The binder covers a stretch of beta strand and neighbouring loop on a bacterial Holliday junction resolvase, an enzyme that cuts four-way DNA junctions.

Target sequence: MSKSQRDKGKRFEREVVNTLKEHGFQAKRIPLSGSQEGFKGDIIFRKDDYSKELLGECKSRGSGFKLIYDSLEKDDADVLFIKQDRKDTLVVLSLENYIKIAS

Starting binder sequence: QPPYVQLNFWVLGLSEEVLRRTVARIRARVAENRGSRVGIQVLVRSEAMQRAHEAELARIKAENPHVEAVPVLVDEEALAAQ

This is the structural model for those sequences.
């Protein structure tokens, strides 16, 4: 992975963290992210000191998410439910809607 | 083979009371997950809190065979008051 792609990924992580903090969450980039030695996940966040810590993965790509965005935008859906056979159902929503629900 | 469960803790406080509360939270969640392989990771704000959590996590791991990894990371740039 190139330096430019690594820098883009780091900028996206900072953007998510900053947005969460602007809306009253506690959030931080995890310094040693990835599957190697060290901490798992890209970010850690929670609503407040009394809330469960959540681990976040951040993925930013120029393409490859078209179906997800098209599905949400088609009918202005608040949430999208997706499932592969033999896998858990996933919930996909905008960061804005996540913040509304979690606040 | 048993499923894997990742437990995450972000400790912003620096007092012994915070340590005790965090260790109690960790122990409760370890107990809730006796049927799983458990990894624990803790993010703290100081080297003193790192050493204190490492000591407690070593005891938890010794007492609980299903607990595998217990890394503790220091980040002194944790949340400041706004």
């Amino acid at each position: 992975m190139s330096k430019s792609q690594r820098d883009k990924g780091k900028r996206f992580e900072r953007e998510v963290v900053n947005t969460l903090k602007e809306h009253g969450f506690q959030a931080k980039r995890i310094p040693l992210s990835g599957s190697q030695e060290g901490f798992k996940g890209d970010i850690i966040f929670r609503k407040d000191d009394y809330s469960k810590e959540l681990l976040g993965e951040c993925k930013s790509r120029g393409s490859g998410f078209k179906l997800i965005y098209d599905s949400l935008e088609k009918d202005d859906a608040d949430v999208l439910f997706i499932k592969q056979d033999r896998k858990d159902t996933l919930v996909v929503l905008s960061l804005e809607n996540y913040i509304k629900i979690a606040s | 083979q048993p499923p894997y469960v990742q437990l995450n803790f972000w400790v912003l406080g620096l007092s012994e009371e915070v340590l005790r509360r965090t260790v109690a939270r960790i122990r409760a969640r370890v107990a809730e997950n006796r049927g799983s392989r458990v990894g624990i990771q803790v993010l703290v704000r100081s080297e003193a809190m790192q050493r204190a959590h490492e000591a407690e996590l070593a005891r938890i791991k010794a007492e609980n065979p299903h607990v595998e990894a217990v890394p503790v990371l220091v980040d002194e740039e944790a949340l400041a008051a706004q």

All structures and effects here come from computer prediction, not measurement. Each design is compared with the baseline, the best binder so far. Mutated residues are always the binder's, and the partners they touch are the target's.

Binder P71, in the third strand, rests against target F39. Does P to R at position 71 make a stronger binder?

Prediction: No, it binds about as well, and the baseline stays. R71 keeps F39 and hydrogen bonds to S35 and Q36, but binder Y4 and Q41 lose their bonds to K40 as other contacts form. The changes may cancel.

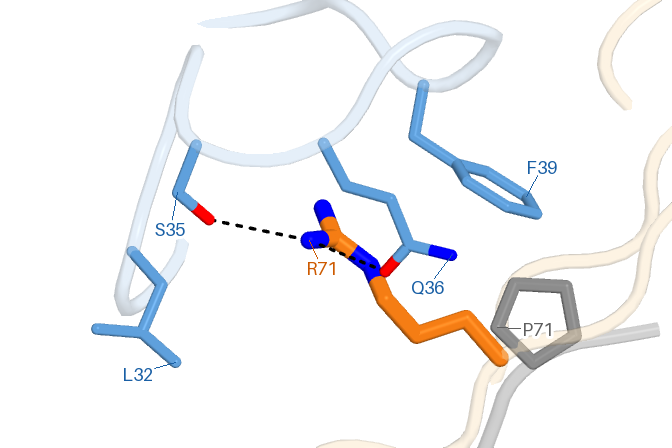
P to R at position 71 near target S35, Q36 and F39, with the old side chain gray, the new orange and target residues blue. Each close-up shows one of several predicted models, with close polar atoms joined by dashes; some don't hold up in repeat predictions, and the text doesn't count them.

L43, in the second strand, also meets F39. Is L to G at position 43 a gain or a loss?

Prediction: Seemingly a large loss, with no reliable binding arrangement. Glycine probably removes useful hydrophobic bulk and loosens the strand.

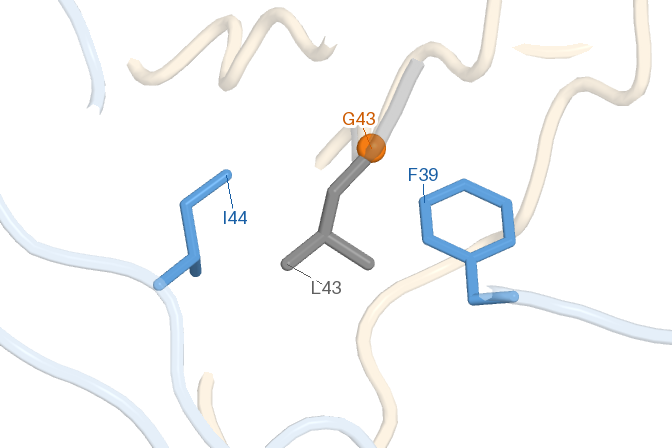
L to G at position 43, overlaid on the baseline pose, with target F39 and I44.

R25 forms a salt bridge with E53, Q41 touches F39 and K40, V42 grazes F39, and L43 leans on it. Is binding better or worse with R to K at position 25, Q to M at 41, V to K at 42 and L to I at 43?

Prediction: Much worse, and the model cannot place the binder confidently. Three consecutive strand residues change, but no single mutation can be blamed.

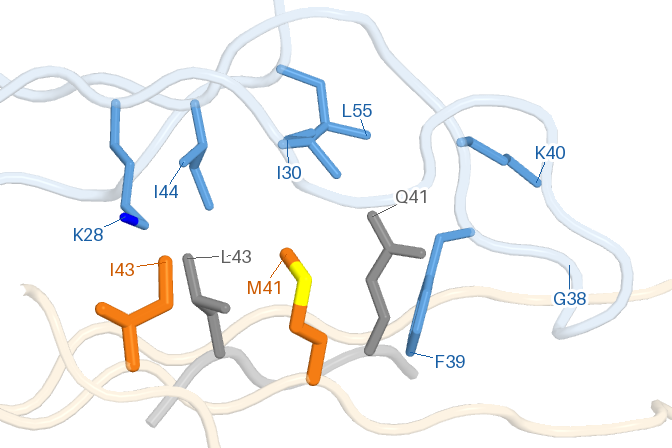
Q to M at position 41 and L to I at 43, with target F39, K40 and I44.

W10, in the first strand, lies against Q26, A27, K28, I44 and E53, its backbone hydrogen bonded to R46 and E53. Does L in place of W retain, exceed or fall short of baseline binding?

Prediction: W to L at position 10 far exceeds it and becomes the baseline. L10 keeps those backbone bonds and all the packing except against E53. The binder shifts, bringing its N8 against I44 and its Q6 against F39 and K40. The smaller hydrophobic side chain probably lets the strand seat better.

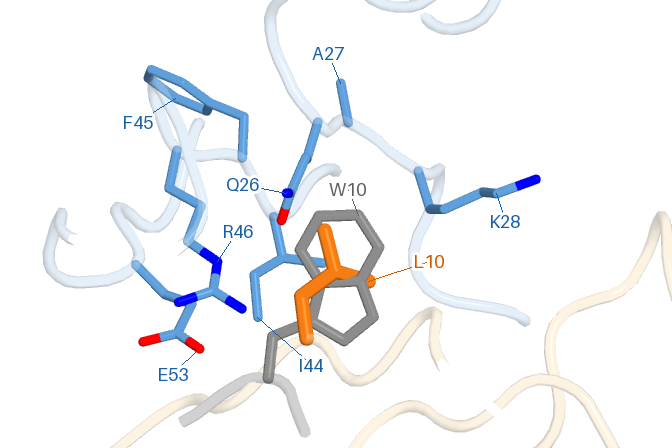
W to L at position 10, with target Q26, K28, I44 and E53.

Loop residue L12 touches Q26 and K28. Would L to E at position 12 bind less well?

Prediction: Yes, less well. E12 keeps only Q26, and binder E77 loses its salt bridge to K28. In this setting, the new charge apparently does not make up for reduced contact with that lysine.

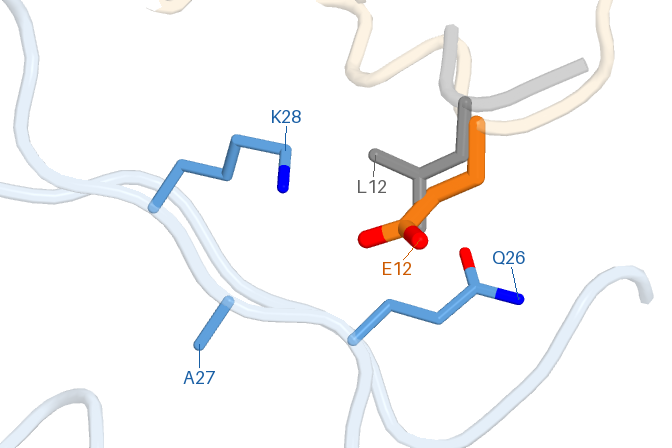
L to E at position 12, with target Q26, A27 and K28.

Q6, A69 and P71 all meet F39, Q6 also bonds to the K40 backbone, and F9 skims I44 and E53. What's the verdict on Q to H at position 6, F to N at 9, A to V at 69 and P to S at 71?

Prediction: Very unfavourable, without a dependable pose. Disturbing several partners of F39 could explain it, as could losing the strand-friendly phenylalanine.

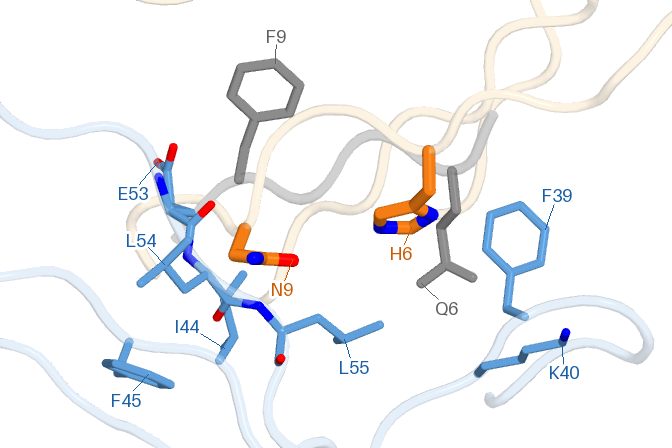
Q to H at position 6 and F to N at 9, overlaid on the baseline pose, with target F39, K40 and E53.

N8 and L10 share I44, while Q6 and A69 share F39. Do Q to E at position 6, N to D at 8, L to V at 10 and A to I at 69 strengthen binding?

Prediction: No, it is far weaker, and the placement is uncertain. Two acids near hydrophobic residues and a shorter side chain at 10 are all possible causes.

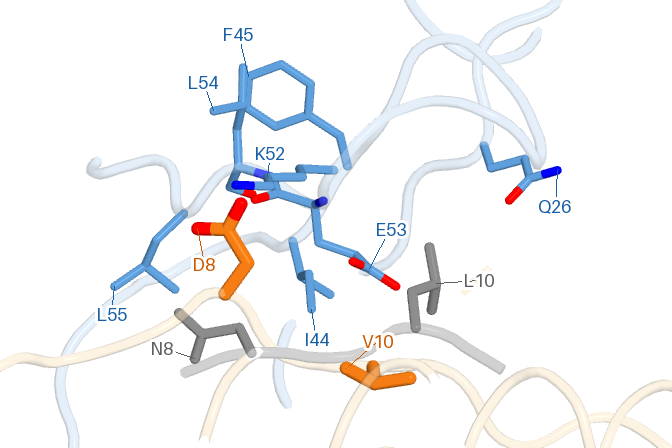
L to V at position 10 and N to D at 8, overlaid on the baseline pose, with target I44 and E53.

Y4 brushes G38 and F39, L43 now meets K28 and P31, L73 meets P31 and G34, and E77 pairs with K21 and K28. Do Y to R at position 4, L to S at 43, L to F at 73 and E to Q at 77 bring a gain or a loss?

Prediction: Seemingly a heavy loss, with no trustworthy complex. Serine may strip needed bulk from 43, as glycine did, though the other mutations could contribute.

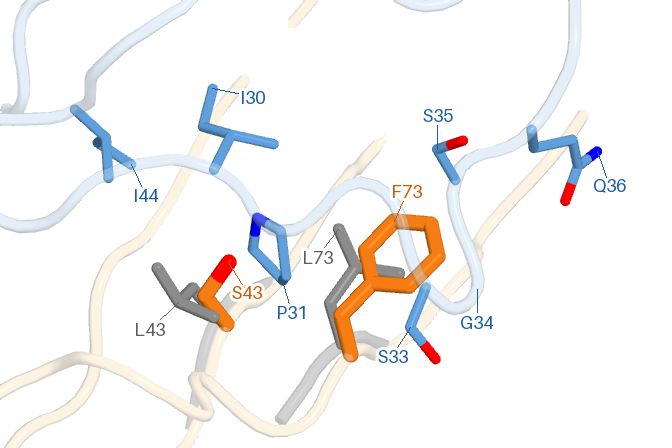
L to F at position 73 and L to S at 43, overlaid on the baseline pose, with target I30, P31 and I44.

With L43 lying against K28 and P31, is L to D at position 43 better or worse for binding?

Prediction: Far worse, and no convincing pose emerges. Despite the nearby lysine, this site seems to need a sizeable nonpolar side chain. Aspartate is costly to bury and suits strands poorly.

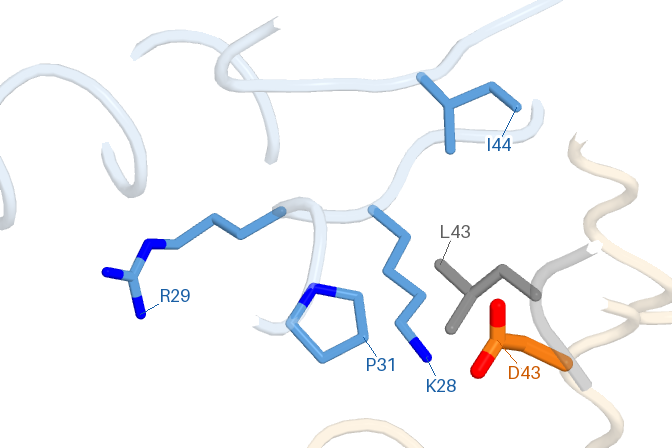
L to D at position 43, with target K28, P31 and I44.

In the L10 baseline, P71 touches Q36 and F39. Does P to R at position 71 retain, exceed or fall short of its binding?

Prediction: It exceeds it and is carried forward. R71 keeps both contacts and hydrogen bonds to S35, while binder Y4 settles against G38. Unlike before, no contacts are given up, perhaps because the pose has shifted.

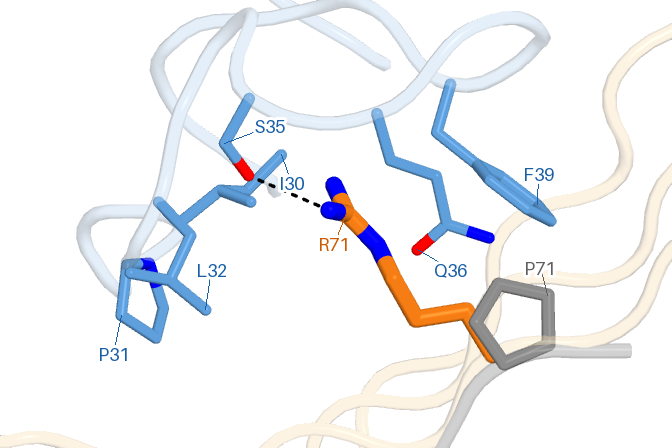
P to R at position 71, with target S35, Q36 and F39.

R29, D75 and E76 form salt bridges with target E53, K28 and R29 respectively, and I40 grazes F39. Would R to Y at position 29, I to L at 40, D to L at 75 and E to L at 76 bind less well?

Prediction: Yes, much less well, with no credible docking. Removing three charge pairs together is a likely reason.

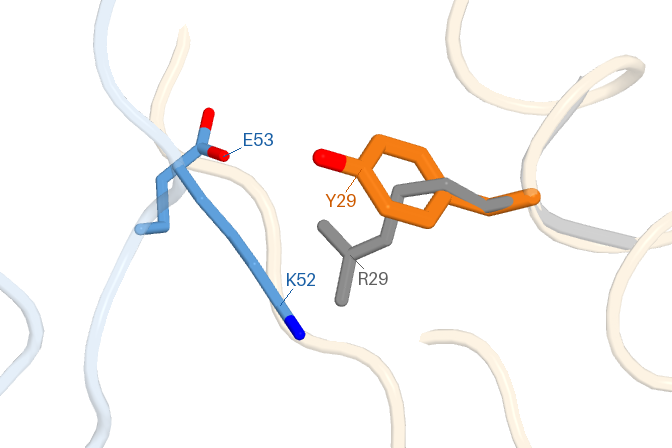
R to Y at position 29, overlaid on the baseline pose, with target K52 and E53.

N8 and L10 flank I44, R71 bonds to S35, and D75 pairs with K28. What's the verdict on N to I at position 8, L to S at 10, R to I at 71 and D to I at 75?

Prediction: Strongly unfavourable, leaving the pose unresolved. Hydrophobic packing, a hydrogen bond and a salt bridge are all at stake, and their shares cannot be separated.

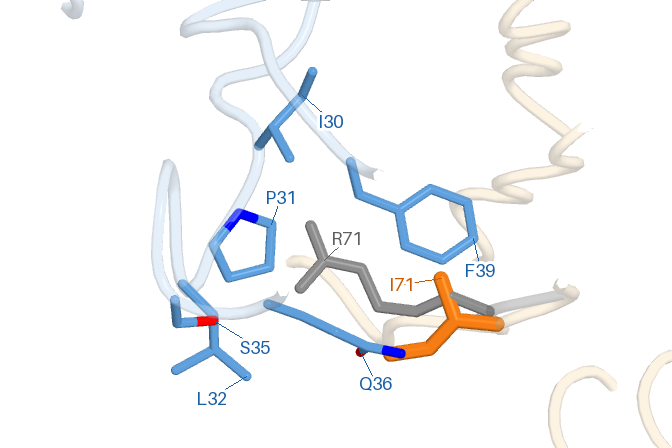
R to I at position 71, overlaid on the baseline pose, with target S35, Q36 and F39.

N8 touches I44 and L55, L10 touches Q26, K28 and I44, Q41 meets F39, and V74 skims P31. Do N to Q at position 8, L to M at 10, Q to M at 41 and V to A at 74 make a stronger binder?

Prediction: No, a much weaker one. Q8 and M10 reach E53 and M41 reaches I30, but position 10 loses its backbone bond to R46. That may matter more than the added packing, though no mutation is isolated.

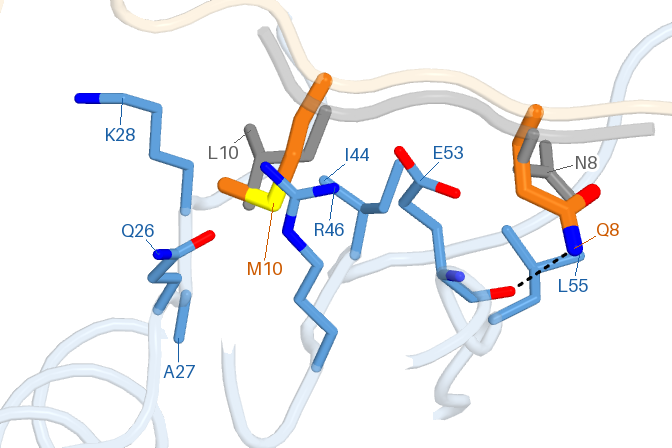
L to M at position 10 and N to Q at 8, with target I44, R46 and E53.

L12 touches Q26 and K28, R45 sits near the like-charged K28, V70 brushes F39, and L73 meets P31. Are L to E at position 12, R to E at 45, V to I at 70 and L to A at 73 a gain or a loss?

Prediction: Seemingly a gain, and all four join the baseline. E45 forms a salt bridge with K28, E12 keeps Q26, I70 stays peripheral, and A73 still meets P31. Binder L43 moves onto I30 and I44. Turning repulsion into attraction plausibly helps, but credit belongs to the group, and E12 alone was predicted to weaken binding.

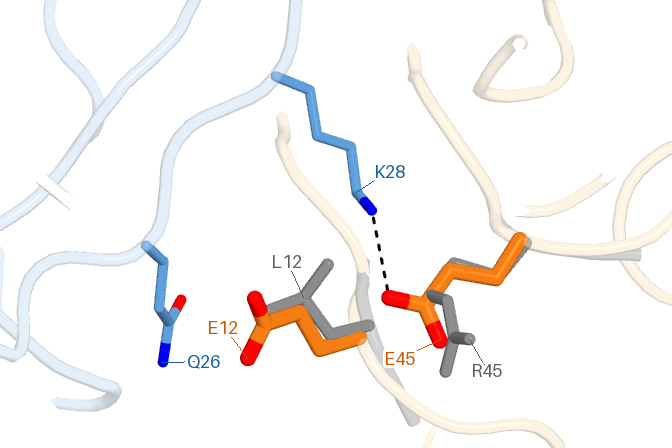
L to E at position 12 and R to E at 45, with target Q26 and K28.

Q41 lies against F39. Does Q to S at position 41 bind better or worse?

Prediction: Worse. S41 still touches F39, but binder Y4 leaves G38 and Q6 leaves F39. Glutamine may help hold these neighbours against the target loop.

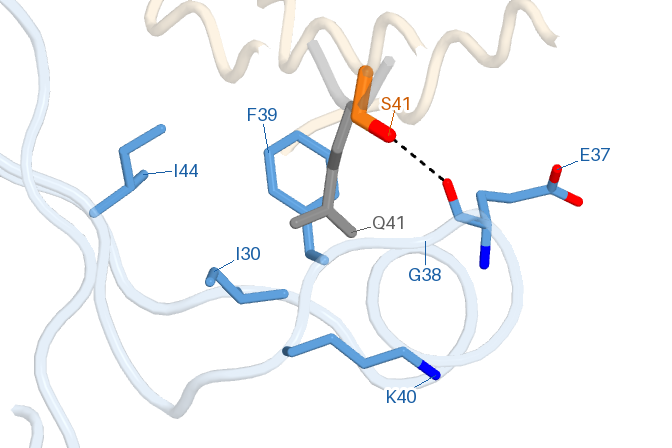
Q to S at position 41, with target G38, F39 and K40.

A69 meets F39, R71 bonds to the backbone of P31, S33 and G34, and E76 and E77 pair with target R29 and R14. Do A to E at position 69, R to I at 71, E to N at 76 and E to M at 77 retain, exceed or fall short of baseline binding?

Prediction: They fall far short. I71 touches G38 and F39 without hydrogen bonding, N76 only grazes the target, and E69 and M77 find no stable partner. The lost polar contacts probably add up.

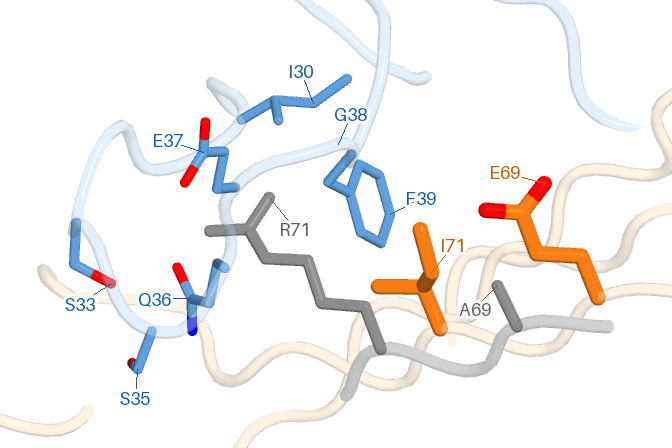
R to I at position 71 and A to E at 69, with target S33, G38 and F39.

The best design overall carries L10, E12, E45, I70, R71 and A73. It is predicted to bind far better than the starting binder, with a confidently modelled interface.

Final binder sequence: QPPYVQLNFLVEGLSEEVLRRTVARIRARVAENRGSRVGIQVLVESEAMQRAHEAELARIKAENPHVEAIRVAVDEEALAAQ

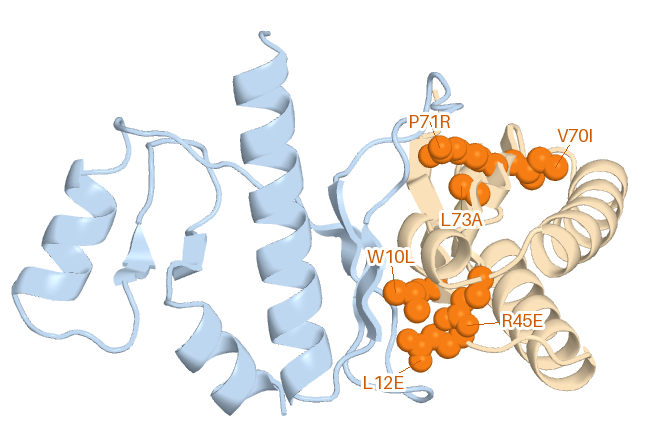
The final complex, with the target pale blue, the binder pale orange and mutated side chains as orange spheres.

The predictions favor leucine at binder positions 10 and 43, against target K28 and I44, with the backbone at 10 bonded to R46 and E53. Around the target's F39 loop, they favor glutamine at 41 and, once L10 is present, arginine at 71, with Y4 and Q6 alongside. They also favor complementary charges, though only on evidence from combined mutations: acids at 45, 75, 76 and 77 facing target K28, R29 and R14, and arginines at 25 and 29 facing E53. They argue against glycine or aspartate at 43, tryptophan at 10, serine at 41, glutamate at 12 as a lone change, and removing several salt bridges at once.